The surface this nanobody covers is made of a short helix and the neighboring strands of its target, heavy metal-associated isoprenylated plant protein 47-like, from flowering plants (Mesangiospermae). Nonpolar side chains lie exposed there among charged ones. All structures and binding effects described here come from calculation, and none has been measured.

Target sequence: MHVRNISISGKFFLGSCRSPTIGISLGKDSKKMKRKIVMKVPMNCRKCQTKALKIATTVDGVNSVALGEEKDRVVVIGEGVDAFKLAKSLRKKFKAADIITVAEVK

Starting nanobody: QVQLVETGGGLVQPGGSLRLSCTASGFTLSNKNVTWYRQAPGKQRELVAVIDKDGDYINYTDSVRGRFTISRDNTKNMVYLQMNSLKPEDTAVYYCNVDLSNSWGQGTQVTVSS

Backbone model:
Amino acid sequence: MHVRNISISGKFFLGSCRSPTIGISLGKDSKKMKRKIVMKVPMNCRKCQTKALKIATTVDGVNSVALGEEKDRVVVIGEGVDAFKLAKSLRKKFKAADIITVAEVK
Amino acid sequence: QVQLVETGGGLVQPGGSLRLSCTASGFTLSNKNVTWYRQAPGKQRELVAVIDKDGDYINYTDSVRGRFTISRDNTKNMVYLQMNSLKPEDTAVYYCNVDLSNSWGQGTQVTVSS
């Protein structure tokens, strides 16, 4: 006959070690990078500026947002921020959202 | 081993055209955002063109807008930069980059000179 081993592990789906580390991890880098992203966005009014800043805060990883020295710049600092998702979020409300620079910040 | 390989550079006269190609070895580009950068001697590397993984977001730096076209062909695992109306100030080493990373290939030299 047989004998069936009883799986004991109290692993629920999250704690399961189906060995999530085995090539299934979709996280990419194990360490988030702090970045400063400068976007060019057409903002010719105070309400437009406020709207752009609010949109930028909705992106995962954003720590701070500010207007740049030029009136059409939005400066975003954050950890693991996806500049493409930031640009696409801004493009939902503005005619343009250009990635100008992306740099690491210590 | 995974690598990005840039090809298609060369010497061309002002007003000419070149088509650069970016391909990946050891991985696919189909779910990656791709950016073209360039670096002229003595200058910092600068962003030239971007295309997101879905092709929904495409953008260019102002100095090349209207002259350069970025595109992707996921079935061939390729991203292209079509450069038209080339000017001497476009002379640089061109690099493609995945997901705005710090990993760089050797690049491909573009020289625009009469």

Residues are numbered sequentially along each chain, with no antibody scheme. In the starting model, target F84 projects from the helix against binder N33 in CDR1, V50, D52 and Y57 in CDR2, and L100 in CDR3. Binder D52 and D54 form salt bridges with target K88, while framework residues D62 and R65 pair with target K40 and D98, respectively. Each step mutates the working design, meaning the best one so far.

Step 1, L100A in CDR3, is predicted to destabilize the complex. The leucine rests against target F84, and its backbone hydrogen-bonds to target R35. With alanine, the binder cannot be placed reliably. A methyl group reaches less far than a leucine side chain, so lost nonpolar contact is a plausible cause.

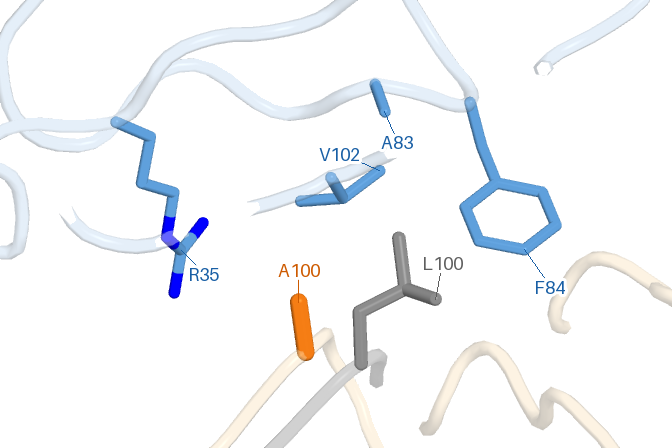
L100A, with the old side chain in gray, the new one in orange, and target R35, A83, F84 and V102 in blue. In every panel, a dashed line is a polar contact in that particular model; the text follows the consensus of the predictions, so the two can differ.

Step 2 makes I51L in CDR2, and computed binding stays about level. Either isomer only grazes target F84, so moving the branch point changes little at the interface. The working design keeps I51.

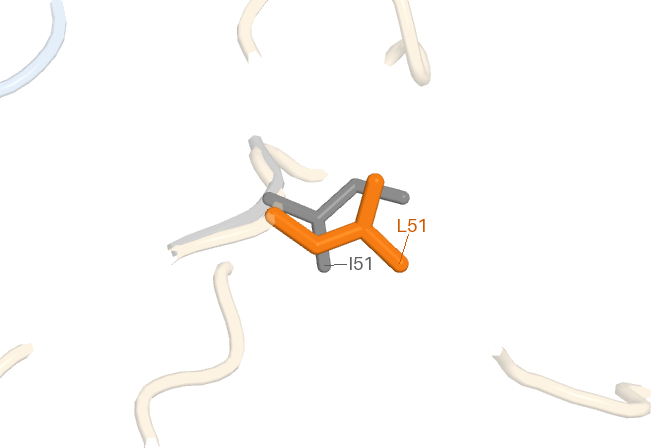
I51L, with no target residue near enough to draw.

In step 3, I58F leaves the prediction essentially unchanged and is not adopted. Although this CDR2 position adjoins binder Y57, neither isoleucine nor the larger ring makes lasting contact with the target.

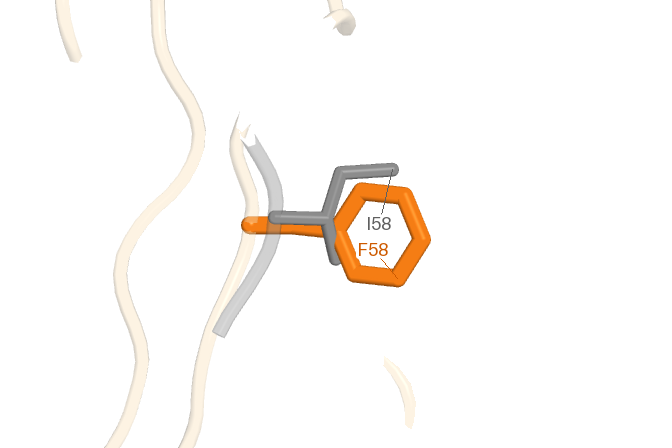
I58F, with no target residue in drawing range.

Step 4, N33D+Y57R+L100A, is strongly disfavored by the calculation. All three original residues touch target F84. Binder Y57 also lies against target A87, K88, R91 and I99 and hydrogen-bonds to the backbone of target A97. The variant has no dependable binding geometry. An arginine beside target K88 and R91 may be repelled, but its effect cannot be separated from those of the other mutations.

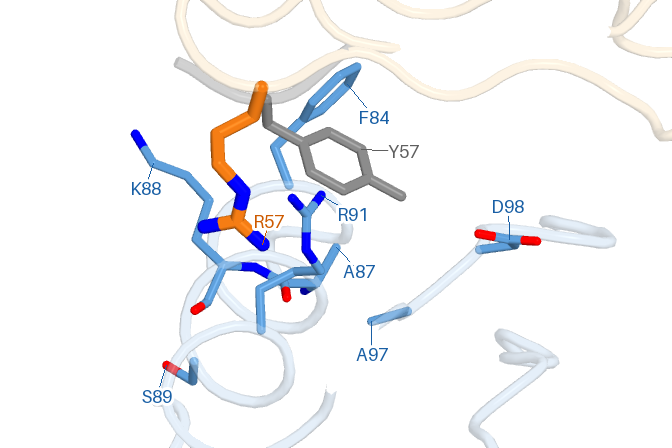
Y57R laid onto the earlier pose, near target F84, A87, K88 and R91.

With I58V in step 5, predicted stability is much the same. Valine, like the isoleucine it shortens, forms no persistent contact with the target, which suggests that size matters little here. The starting sequence remains the working design.

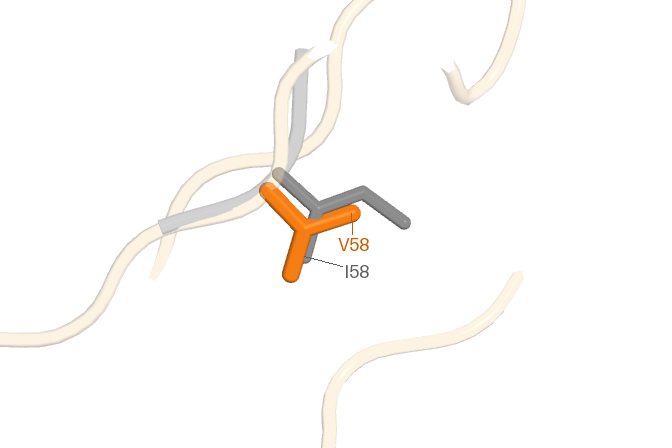
I58V, with no target residue close enough to show.

Step 6 introduces N59Y in CDR2, and computed binding goes down. The asparagine sits against target D98 and hydrogen-bonds to it, whereas the tyrosine variant finds no well-defined placement. A small amide may fit against this strand where a bulky ring cannot.

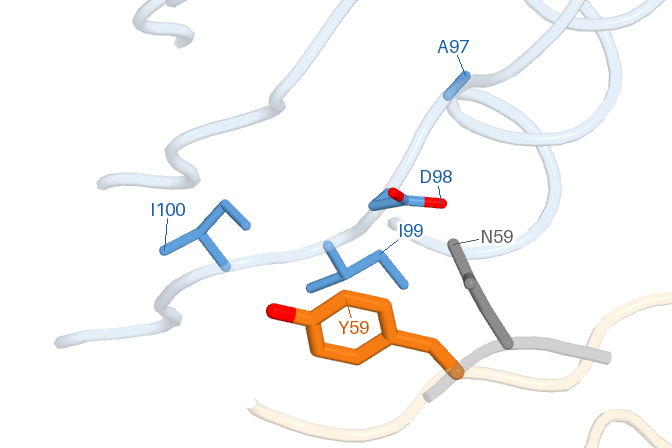
N59Y beside target A97, D98, I99 and I100.

Y57D+I58E, in step 7, is predicted to destabilize the complex greatly. It removes the ring that spans the target helix from F84 to R91 and adds a second acid at a position with no stable contact. The resulting pose is uncertain. Lost packing and repulsion from target D98 are both reasonable explanations.

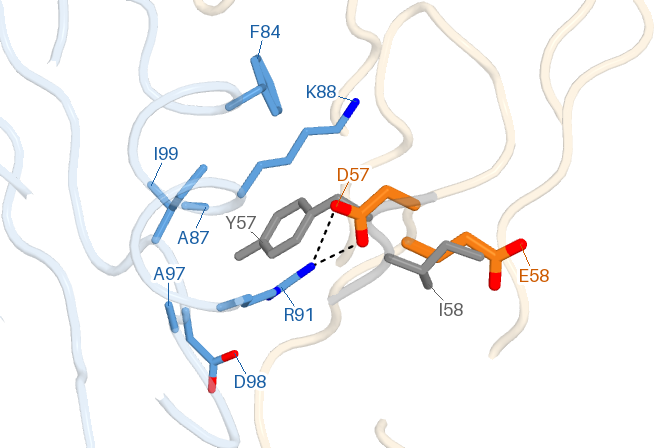
Y57D+I58E with target F84, K88, R91 and D98.

Step 8, L100S, is disfavored by the calculation. Serine preserves the backbone hydrogen bond to target R35 but gives up the contact with target F84. Together with the alanine result, this suggests that the leucine side chain contributes useful packing in the starting design.

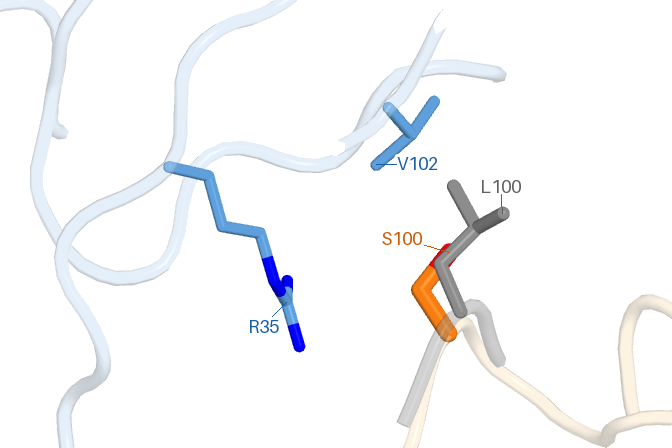
L100S near target R35 and V102, with the old binder laid onto the new pose.

Step 9 combines D54S+Y57D+N102P, and computed binding falls sharply. The replaced residues supply a salt bridge to target K88, broad contact with the helix and, from CDR3, a hydrogen bond to target E104. No trustworthy pose emerges, and the loss cannot be divided among the mutations. The working design is still the original.

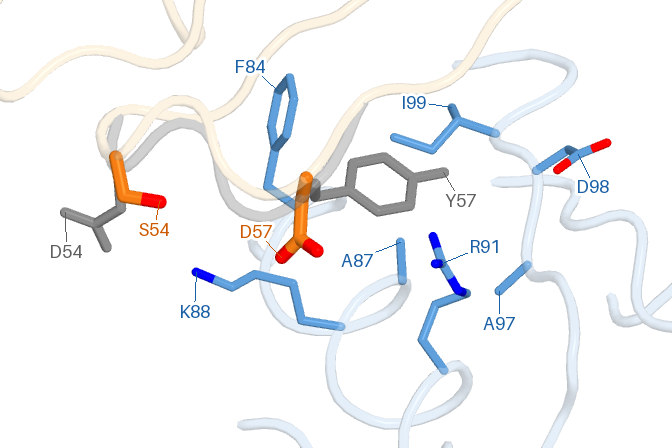
D54S+Y57D laid onto the earlier pose, near target F84, K88 and R91.

In step 10, Y57F+L100G+N102F is predicted to stabilize the complex and becomes the working design. Binder F57 keeps the tyrosine's packing but, lacking a hydroxyl, loses the bond to target A97. Binder G100 has no consistent contact, and F102 now leans on target E104 where asparagine made a hydrogen bond. The pose shifts, and the backbone of binder I58 gains a hydrogen bond to target R91. No single mutation can be credited. The new arrangement may offset the removal of a leucine whose loss is costly in steps 1 and 8.

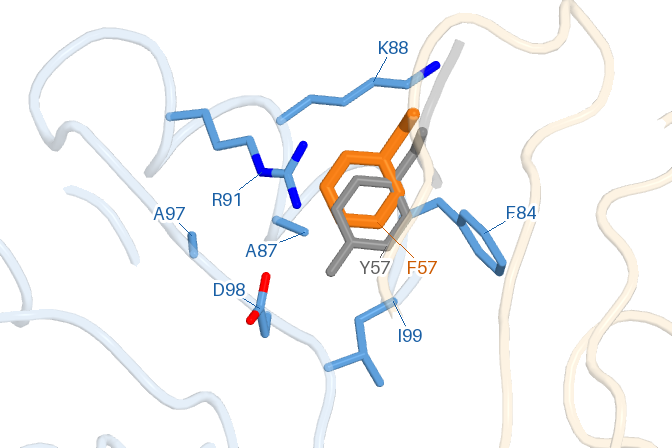
Y57F among target F84, A87, K88, R91 and A97.

Step 11 adds I58K+D99Y, which the calculation favors, and both mutations are carried forward. In CDR3, binder D99 hardly reaches target R35. The tyrosine lies against target R35, D82, A83, F84 and V102 and hydrogen-bonds to the backbone of target V81 and A83. Binder K58 simply keeps the backbone bond to target R91, while binder F57 loses touch with target I99. The new contacts point to the tyrosine as the likelier contributor, though the pair is tested together.

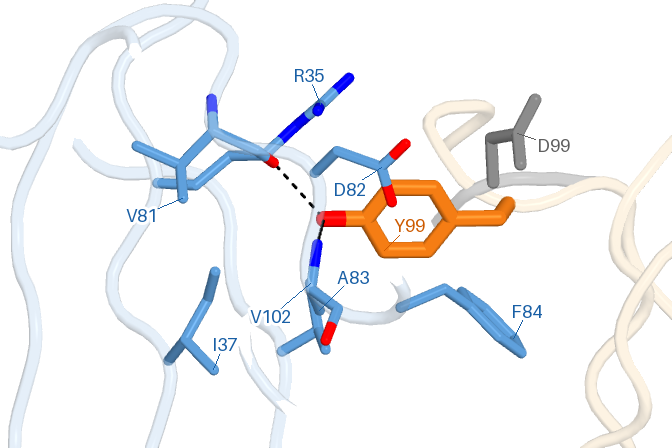
D99Y with target R35, V81, D82, A83, F84 and V102.

Y99H, in step 12, makes no appreciable difference to computed binding, so Y99 stays. Histidine gives up target R35 and the bond to V81, yet retains contact with target D82, A83, F84 and V102 and the bond to the A83 backbone. A smaller ring that can still hydrogen-bond appears to be enough.

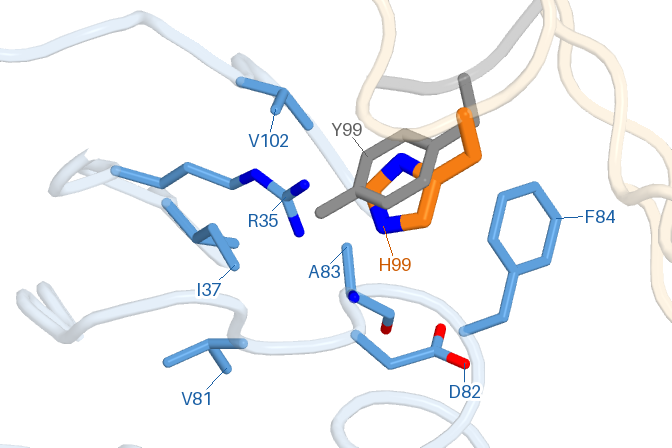
Y99H beside target V81, D82, A83, F84 and V102.

Step 13 makes Y99V, and computed binding drops steeply. Of the tyrosine's partners, valine reaches only target F84, with no hydrogen bond. Elsewhere, binder F57 regains target I99 and binder F102 loses target A103. The short, branched side chain probably leaves the site at the start of the helix underfilled.

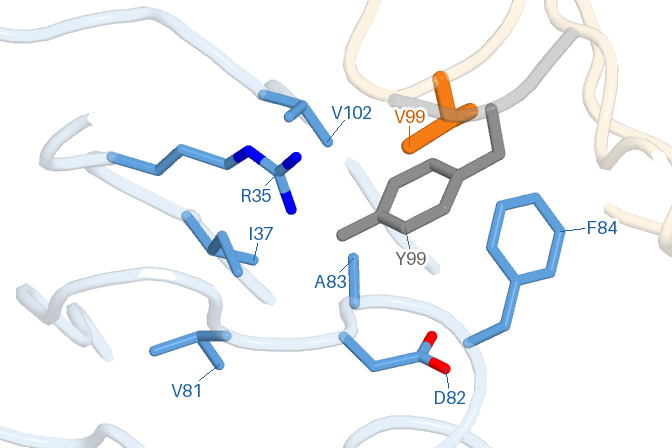
Y99V near target D82, A83, F84 and V102.

Step 14, V34M in CDR1, is favored by the calculation and joins the working design. Valine and methionine alike only brush target F84, so the local contacts do not explain the gain. Binder framework residue L47 newly meets target I99, which may reflect an indirect adjustment in how the nanobody sits.

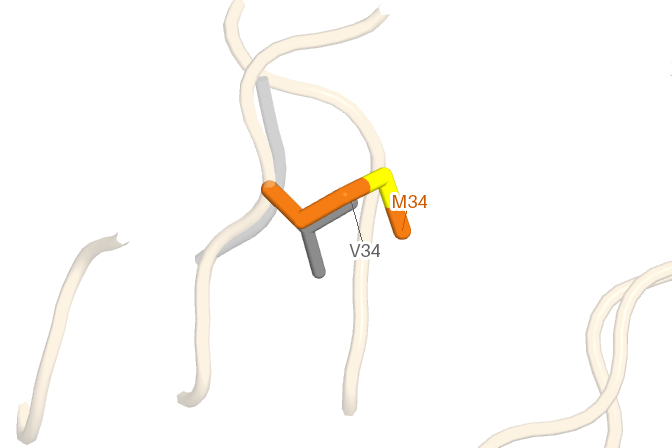
V34M, with the old binder laid onto the new pose and no target residue near enough to draw.

In step 15, L29V+G55D+F102D is predicted to destabilize the complex. Binder positions 29 in CDR1 and 55 in CDR2 make no sustained contact before or after. Binder F102, however, by now covers target M33, V102, A103 and E104, whereas aspartate merely skims target S9. The pose shifts, pairing binder D56 with target K88 and bringing binder F57 against target I99. These gains seem not to make up for the lost aromatic packing, although F102D is not tested alone.

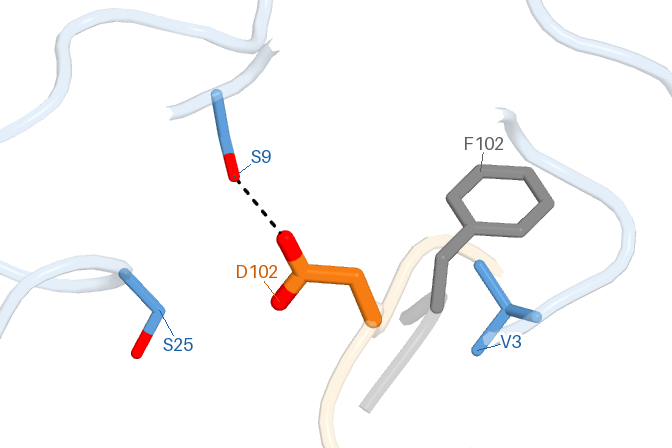
F102D with target V3, S9 and S25, the old binder laid onto the new pose.

Step 16, Y99L, is heavily disfavored by the calculation. Leucine touches target F84 and V102 but loses the packing against target D82 and A83 and the hydrogen bonds to the target backbone. Binder L47 also parts from target I99. Since histidine is tolerated while valine and leucine are not, this site seems to prefer a flat ring with a polar group over nonpolar bulk alone.

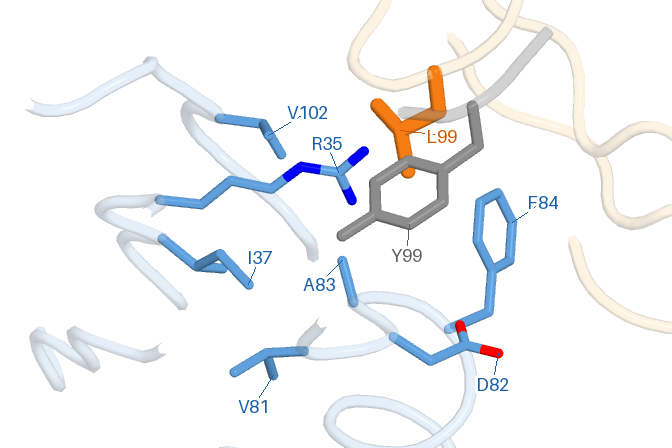
Y99L alongside target V81, D82, A83, F84 and V102.

With F57G+N59L in step 17, computed binding goes down by a wide margin. Glycine removes the ring lying on target F84, A87, K88 and R91. Leucine replaces an amide that now contacts target D98 and I99 and hydrogen-bonds to the I99 backbone. The variant cannot be positioned with confidence, and either loss could be responsible.

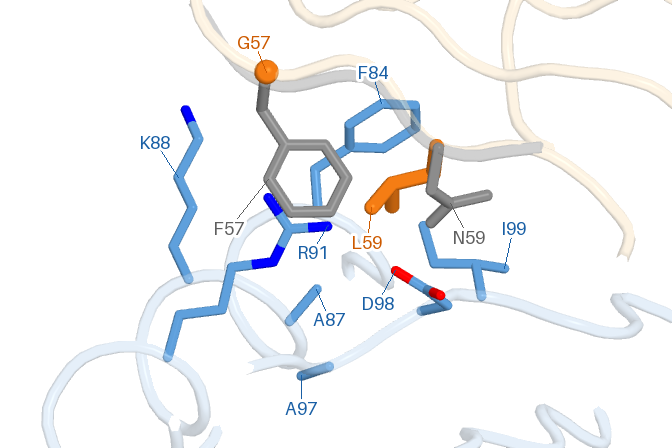
F57G+N59L laid onto the earlier pose, near target F84, R91, D98 and I99.

The best design overall is the one from step 14, carrying V34M+Y57F+I58K+D99Y+L100G+N102F. The calculation strongly favors it over the start and models its interface with confidence.

Final nanobody: QVQLVETGGGLVQPGGSLRLSCTASGFTLSNKNMTWYRQAPGKQRELVAVIDKDGDFKNYTDSVRGRFTISRDNTKNMVYLQMNSLKPEDTAVYYCNVYGSFSWGQGTQVTVSS

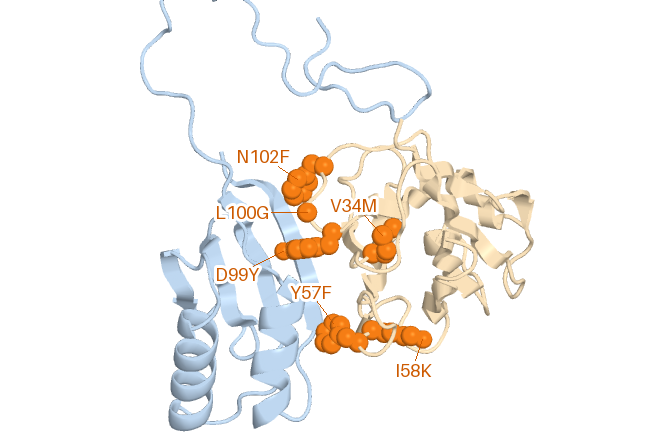
The final complex, with the target in pale blue, the binder in pale orange, and side chains that differ from the start as orange spheres.

The predictions favor a binder that surrounds target F84 and spreads aromatic rings over the helix and adjoining strands. The clearest preference is at binder position 99, for a tyrosine or histidine that both packs and hydrogen-bonds to the backbone of target A83. The favored designs also have a ring at 57 along the helix, with the hydroxyl apparently dispensable, and phenylalanine at 102 against target E104, although both conclusions rest on combined mutations. A small polar asparagine suits binder position 59, and salt bridges from binder D52, D62 and R65 to target K88, K40 and D98 persist in the final model. Methionine at binder position 34 is favored for unclear reasons, while 58 tolerates several side chains.

The predictions argue against aliphatic residues at binder position 99, tyrosine at 59, and shortening L100 on its own in the starting design. They also disfavor every tested combination that trades the ring at 57 for a charged residue or glycine, or the ring at 102 for an acid.